# Fitting a nanobody to a glutaredoxin surface

A surface made of loops and helix edges poses a mixed chemical problem. Its nonpolar side chains favor being covered, but any backbone group or charge covered along with them loses water and needs a new partner. The target here, a glutaredoxin domain-containing protein, presented such a surface to a nanobody. Nothing was measured in the laboratory: all structures and all effects on binding were computed.

Target sequence: MNKTPIVFSMEGCPHCDNLKKQLKERKIDFIEKDVDKKENEVLYESFSKKVDSTYLPAVLIGKKAFIAEKSYKTIDQAVDIIESYLQELSHRENR

Starting nanobody: EVQLVESGGGVVQPGGSLRLSCVASRIIDDIDDMAWYRQTPGNQRDWLATIIDPTNRKYADSVKGRFTVSRDNAKNTVYLQMNSLRPEDTALYYCRDPRRPYWGQGTLVTVSS

Predicted complex (target, then binder):
């Protein structure tokens, strides 16, 4: 039941920065996982193998992944579908 | 999968200049952004510069005004022009597609008299 988005990112990644900025503007809390830090290595390797993609940024919400070129083409699109998905999950929990 | 190879490192005196190259294994017009990093022993890699397009380049404060990142799509190459080099610029330099979490071997720059 963890609805908090996990954002896989790295320093110096403009797409990553844009995603984080837009999530903050919409008041969406998230956990950032820098893929270059040792503590995130195993998690990101497992994730990237499962989704068959190493593109950043990548977002994981529960079991649902949002991946560049597979789930969205622009960051604006990514944020829209992430927000919609979170709203969908919220409605399921309140039924 | 795009592989990136750094080159152009060497030994230079303080105040000198050096141009590093980052060559992509595939045609780079498919590559969105490119970024440069450096690492000294015992430290994390530090971001230096990112080029998104010829009009959109970003730099870390420590290198602004001394380093310039550029791209030559015809050669599938991104460059880091380093001017006014200082001993503290001594490091292993890496280029990276910021959308892909891979590190190459790097190219060593040593600034010493």
């Amino acid at each position: 039941m963890n609805k908090t988005p996990i954002v896989f990112s790295m320093e110096g990644c403009p797409h990553c920065d844009n995603l984080k900025k837009q999530l903050k503007e919409r008041k969406i809390d998230f956990i950032e996982k820098d893929v270059d830090k040792k503590e995130n290595e195993v998690l990101y390797e497992s994730f990237s193998k499962k989704v068959d993609s190493t593109y950043l940024p990548a977002v994981l919400i529960g079991k649902k992944a949002f991946i560049a070129e597979k789930s969205y083409k622009t960051i604006d699109q990514a944020v829209d579908i992430i927000e919609s998905y979170l709203q969908e999950l919220s409605h399921r929990e309140n039924r | 999968e795009v592989q990136l190879v750094e080159s152009g490192g060497g030994v230079v005196q303080p105040g000198g200049s050096l141009r590093l190259s980052c060559v992509a294994s595939r045609i780079i017009d498919d590559i969105d952004d490119m970024a440069w990093y450096r690492q000294t022993p015992g430290n994390q890699r530090d971001w230096l510069a990112t080029i998104i397009d010829p009009t959109n380049r970003k730099y870390a404060d420590s290198v602004k005004g001394r380093f310039t990142v550029s791209r030559d799509n015809a050669k599938n190459t991104v460059y880091l022009q380093m001017n006014s080099l200082r001993p503290e610029d001594t490091a292993l330099y890496y280029c990276r597609d910021p959308r892909r979490p891979y590190w190459g071997q790097g190219t060593l720059v040593t600034v010493s008299s």

Residues are numbered sequentially along each chain, without an antibody numbering scheme. Each mutant was made from the template, meaning the best design up to that point, and compared with it. Swaps always refer to the nanobody. The starting design, which served as the first template, could not be placed reliably on the target.

## CDR1, CDR2 and position 98

Once D32E/T50N/I52V/P98K was made, the nanobody was predicted to grip the target more loosely than the template did. The swaps lengthened an acid in CDR1, put an amide and a smaller branched side chain in CDR2, and replaced a CDR3 proline with a flexible cation. Neither design had a dependable pose, so contacts could not explain the loss.

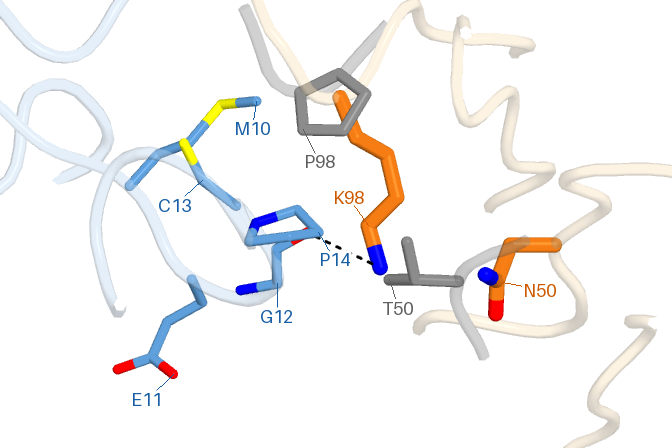
The nanobody's P98K and T50N near target residues M10 through P14, with old side chains in gray, new ones in orange and target residues in blue. Here and below, any dashes link polar atoms that lie close in one sampled model; only those that persist from model to model count as bonds in the text.

As a variant of the template, I52V/K58Q was predicted to be an equally effective binder. Removing a methylene and a positive charge from CDR2 left the placement as uncertain as before, and neither swap was kept.

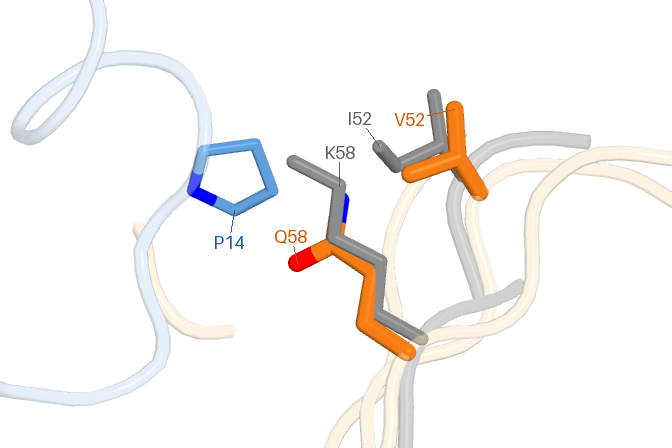
I52V and K58Q, drawn with target residue P14.

With T50K/P98R, modelled binding came out weaker than for the template. Long, positively charged side chains replaced compact ones in CDR2 and CDR3. Such groups are costly to bury without a partner, but with the pose still unresolved that explanation remained a guess.

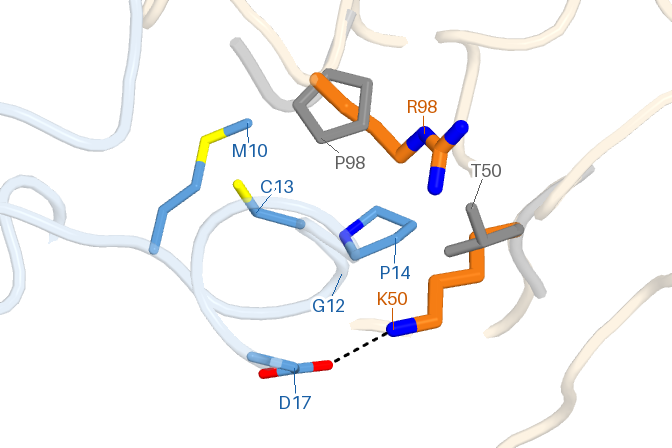
P98R and T50K, drawn with target residues M10, G12, C13, P14 and D17.

The computed binding call for D32T was no change. Trading a CDR1 acid for a small, neutral hydroxyl side chain did not settle the nanobody on the target, and the starting design remained the template.

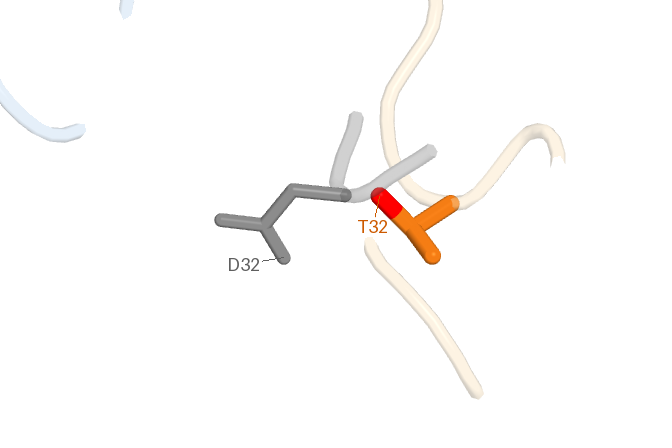
D32T, with the old binder laid onto the new pose and no target residue close enough to be drawn.

## CDR3 and its neighbors

Once P101I was made, the nanobody was predicted to grip the target far more tightly than the template did. A defined pose emerged, in which the new CDR3 isoleucine nestled against the target's Y44, T54 and L56. An aromatic ring, a threonine methyl group and a leucine make natural company for a branched hydrocarbon. Isoleucine probably covered this patch better than proline could, although releasing proline's constraint on the backbone may also have helped. This mutant became the template.

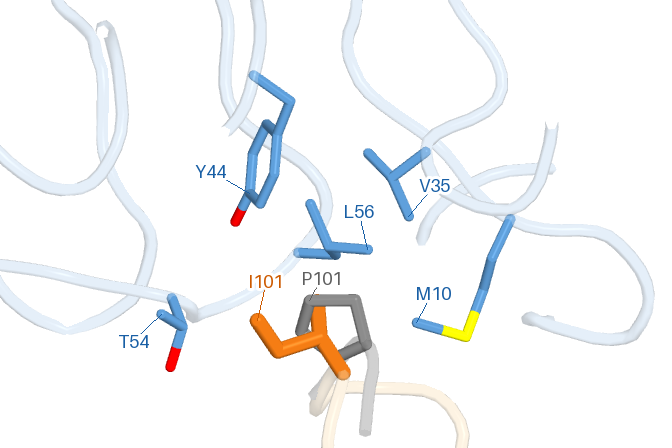
P101I, drawn with target residues M10, V35, Y44, T54 and L56.

As a variant of the new template, D33P/P98T was a stronger predicted binder. In CDR1, D33 had lain against the target's P14, whereas proline lay against both P14 and H15, offering a nonpolar ring in place of a charge. In CDR3, P98 had touched the target's C13 and P14, and threonine kept only C13.

The nanobody's R99, itself unchanged, also gained a salt bridge to the target's E69. Removing a nearby proline may have let the loop adjust, but the benefit could not be assigned to either swap alone. Both were carried forward.

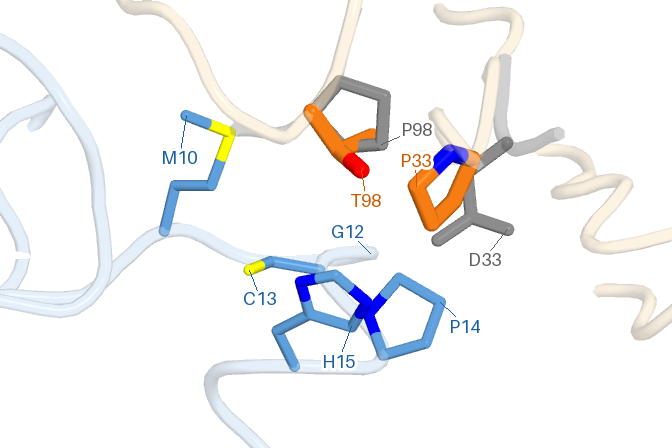
P98T and D33P, drawn with target residues M10, G12, C13, P14 and H15.

With R99I/I101K, predicted binding came out far weaker than for the template, and the model could no longer place the nanobody reliably. R99 had rested against the target's H15 and Y55, formed a backbone-to-backbone hydrogen bond with L56 and paired with E69. Isoleucine could not supply that charge pairing, while lysine brought a charge to the position facing the largely nonpolar Y44, T54 and L56 patch. Either mismatch could have done the damage.

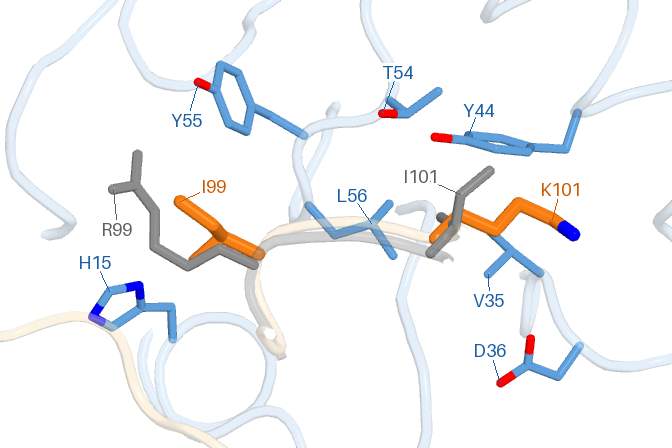
R99I and I101K, drawn with target residues H15, V35, D36, Y44, T54, Y55 and L56.

The computed binding call for I31D/I52V/R100T/Y102F was a gain. Position 31 in CDR1 only grazed the target's H15 before and after, and V52 in CDR2 touched the target's P14 as isoleucine had.

The contacts changed more in CDR3. R100 had leaned on the target's Y55 and hydrogen-bonded to it, whereas T100 hydrogen-bonded to both the backbone and the side chain of the target's T54. Y102 had hydrogen-bonded to T54, and phenylalanine, lacking the hydroxyl, simply rested against it. A short threonine may have satisfied T54's polar groups with little loss of flexibility, though no swap was tested alone. All four entered the template.

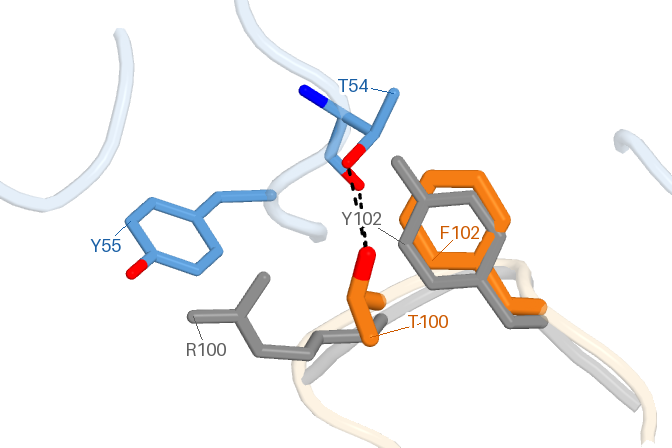
R100T and Y102F, drawn with target residues T54 and Y55.

Once R99L was made, the nanobody was expected to hold the target far more loosely than the template did. Leucine preserved the backbone hydrogen bond to the target's L56, which needs no particular side chain, but lost the contact with H15 and the salt bridge to E69. This single swap showed that the arginine side chain mattered in the model, probably for its reach and its charge.

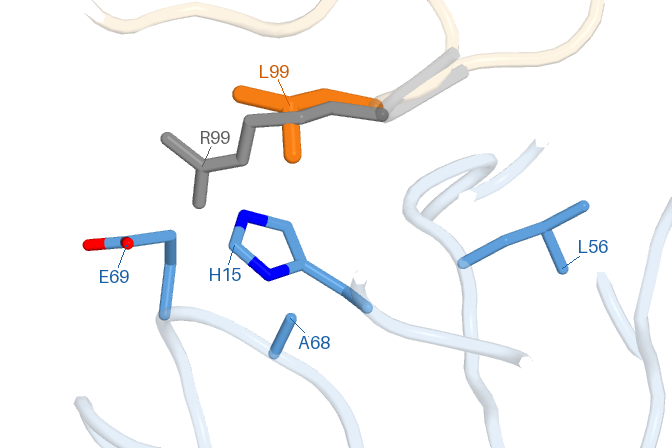
R99L, drawn with target residues H15, L56, A68 and E69.

As a variant of the template, P33K/I101V was a far weaker predicted binder, and its placement became uncertain. Lysine replaced the compact ring that had met the target's P14 and H15. Valine retained isoleucine's chemistry but offered one carbon fewer to the target's Y44, T54 and L56. Both changes plausibly loosened the fit, so valine could not be judged separately.

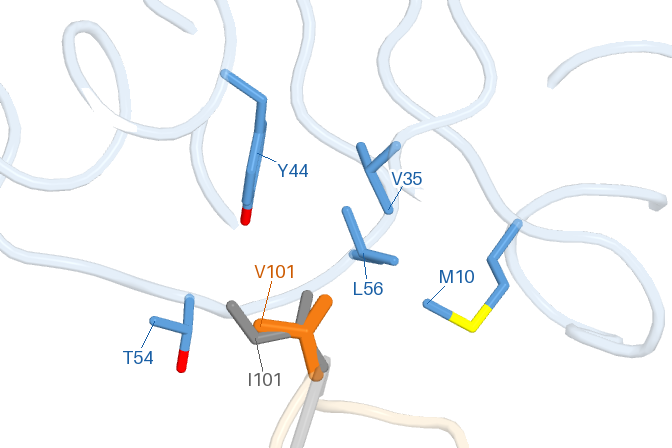
I101V, drawn with target residues M10, V35, Y44, T54 and L56.

With F102L, modelled binding came out weaker than for the template. Phenylalanine had lain against the target's T54, whereas leucine found no lasting contact with the target. Tyrosine had also reached T54, which suggested that this position needed the length or flat face of an aromatic ring as well as nonpolar character.

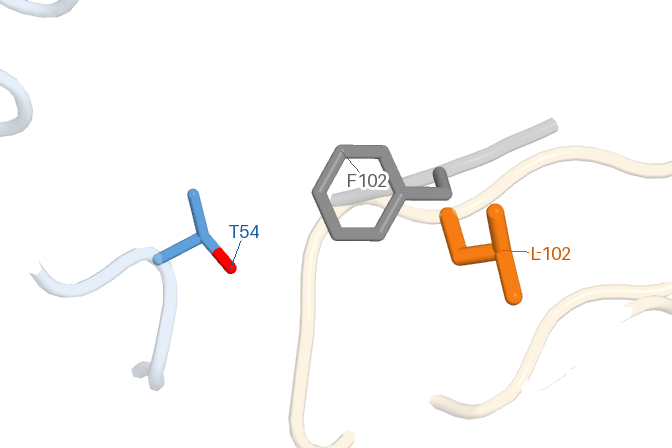
F102L, drawn with target residue T54.

## The faces toward the target's P14, T54 and E69

The predicted binding call for T50S/R99S was a large loss. In CDR2, serine kept threonine's hydrogen bond to the backbone of the target's G12 but, lacking the methyl group, no longer touched P14. S99 kept the backbone bond to the target's L56 and gave up H15 and E69, just as leucine had.

Elsewhere, the nanobody's T98 picked up contacts with the target's M10 and P14, while T100 lost its bond to the T54 backbone. The new contacts evidently did not compensate. Given the R99L result, losing arginine may have been enough to explain the outcome.

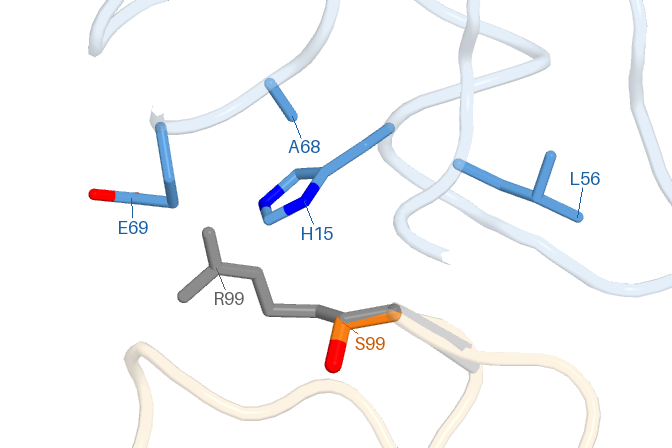
R99S, drawn with target residues H15, L56, A68 and E69.

Once P33D/V52T was made, the nanobody was predicted to grip far more loosely than the template did. Aspartate at 33 still met the target's P14 but lost H15. Threonine at 52, similar to valine in shape but more polar, only brushed P14. The nanobody's T100 also lost its bond to the backbone of the target's T54. Together the swaps suggested that the P14 ring was better covered by hydrocarbon at these positions.

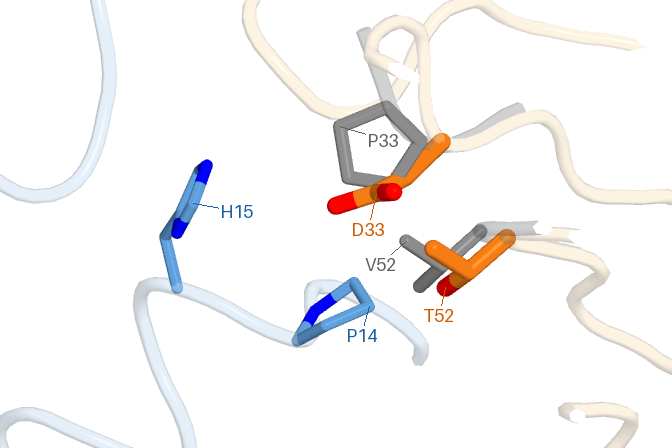
P33D and V52T, drawn with target residues P14 and H15.

As a variant of the template, R99Y was a far weaker computed binder, with no trustworthy pose. Tyrosine is large and can donate a hydrogen bond, but it is neutral and much less flexible than arginine. Bulk was apparently no substitute for a side chain that could lie along the target's H15 and pair with E69.

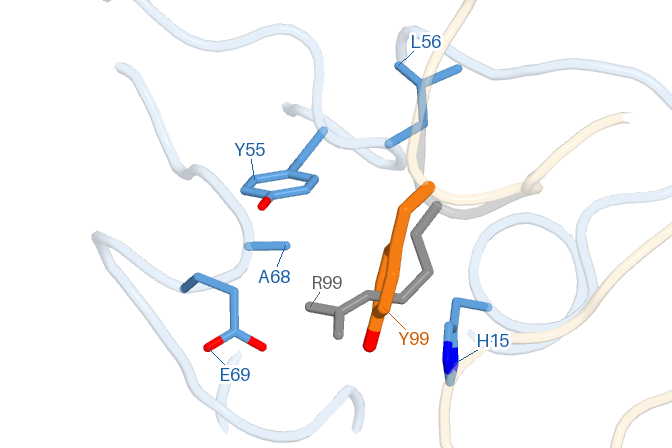
R99Y, drawn with target residues H15, Y55, L56, A68 and E69.

With T50N, predicted binding came out about equal to that of the template. Asparagine reproduced both the hydrogen bond to the target's G12 backbone and the contact with P14, and the nanobody's T98 gained a contact with P14 as well. Either modest polar side chain seemed able to do the job in this pose. The template kept threonine.

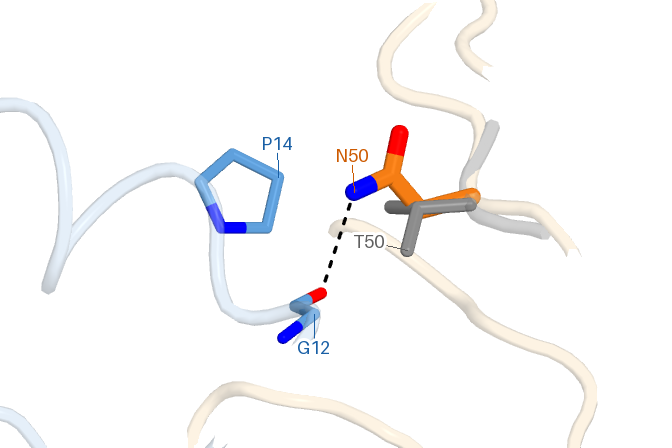
T50N, drawn with target residues G12 and P14.

The modelled binding call for P33I/T98S was a large loss, and the pose became unreliable. Isoleucine kept position 33 nonpolar but gave up the ring that had fitted against the target's P14 and H15. Serine removed a methyl group from the residue touching the target's C13. Proline's shape or rigidity may have mattered, but the paired swaps left the cause open.

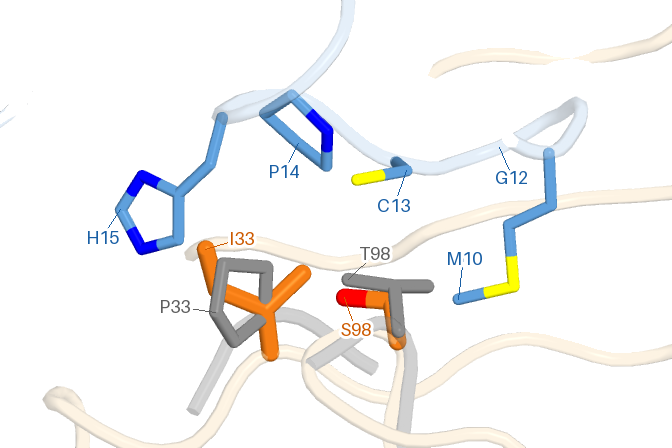
T98S and P33I, drawn with target residues M10, G12, C13, P14 and H15.

Once P33D/T100A was made, the nanobody was predicted to hold the target far more loosely than the template did, again without a settled pose. Alanine had no hydroxyl with which to hydrogen-bond to the target's T54, and aspartate displaced the proline beside the target's P14 and H15. Earlier designs with D33 had held a pose, which hinted that losing T100 contributed, although those designs differed elsewhere too.

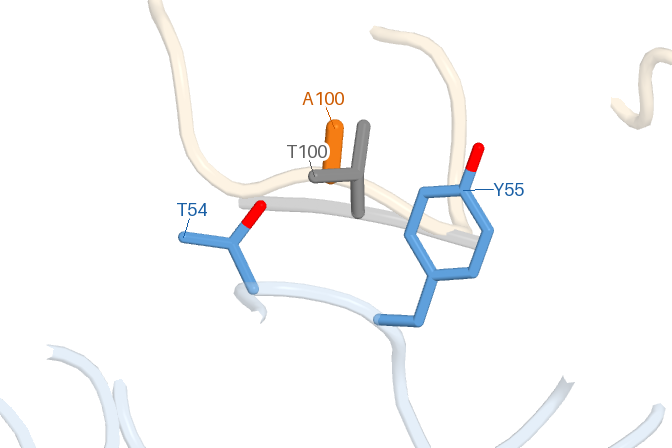
T100A, drawn with target residues T54 and Y55.

## The whole interface

The best design overall was the template established by I31D/I52V/R100T/Y102F, which also carried P101I and D33P/P98T. It was predicted to bind far better than the starting nanobody, with a confidently modelled interface.

Final nanobody: EVQLVESGGGVVQPGGSLRLSCVASRIIDDDDPMAWYRQTPGNQRDWLATIVDPTNRKYADSVKGRFTVSRDNAKNTVYLQMNSLRPEDTALYYCRDTRTIFWGQGTLVTVSS

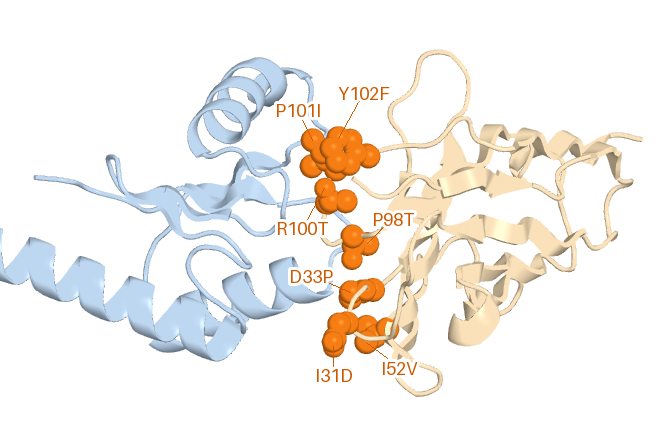
The whole final complex, with the target in pale blue, the nanobody in pale orange and side chains that differ from the start as orange spheres.

Several unswapped nanobody residues helped form that interface. In the framework, Y37 hydrogen-bonded to the backbone of the target's E11, and W47 lay against E11 and G12. In CDR3, R96 touched the target's M10 and formed a salt bridge with D36. Their individual importance went untested.

The predictions favored a binder anchored through CDR3, with the clearest support for isoleucine at 101 against the target's Y44, T54 and L56, arginine at 99 reaching H15 and E69, and an aromatic ring at 102 beside T54. Evidence from combined swaps also favored a small hydroxyl side chain at 100 for hydrogen bonding to T54, and threonine at 98 next to C13. Around the target's P14, the preferred arrangement was proline at 33, a branched hydrocarbon at 52, and threonine or asparagine at 50 to bond with the G12 backbone.

The predictions argued against replacing the nanobody's R99 with a neutral residue or trading its ring at 102 for leucine. Less directly, they disfavored a charge or a shorter side chain at 101, giving up proline at 33, adding polarity at 52 and removing the hydroxyl at 100.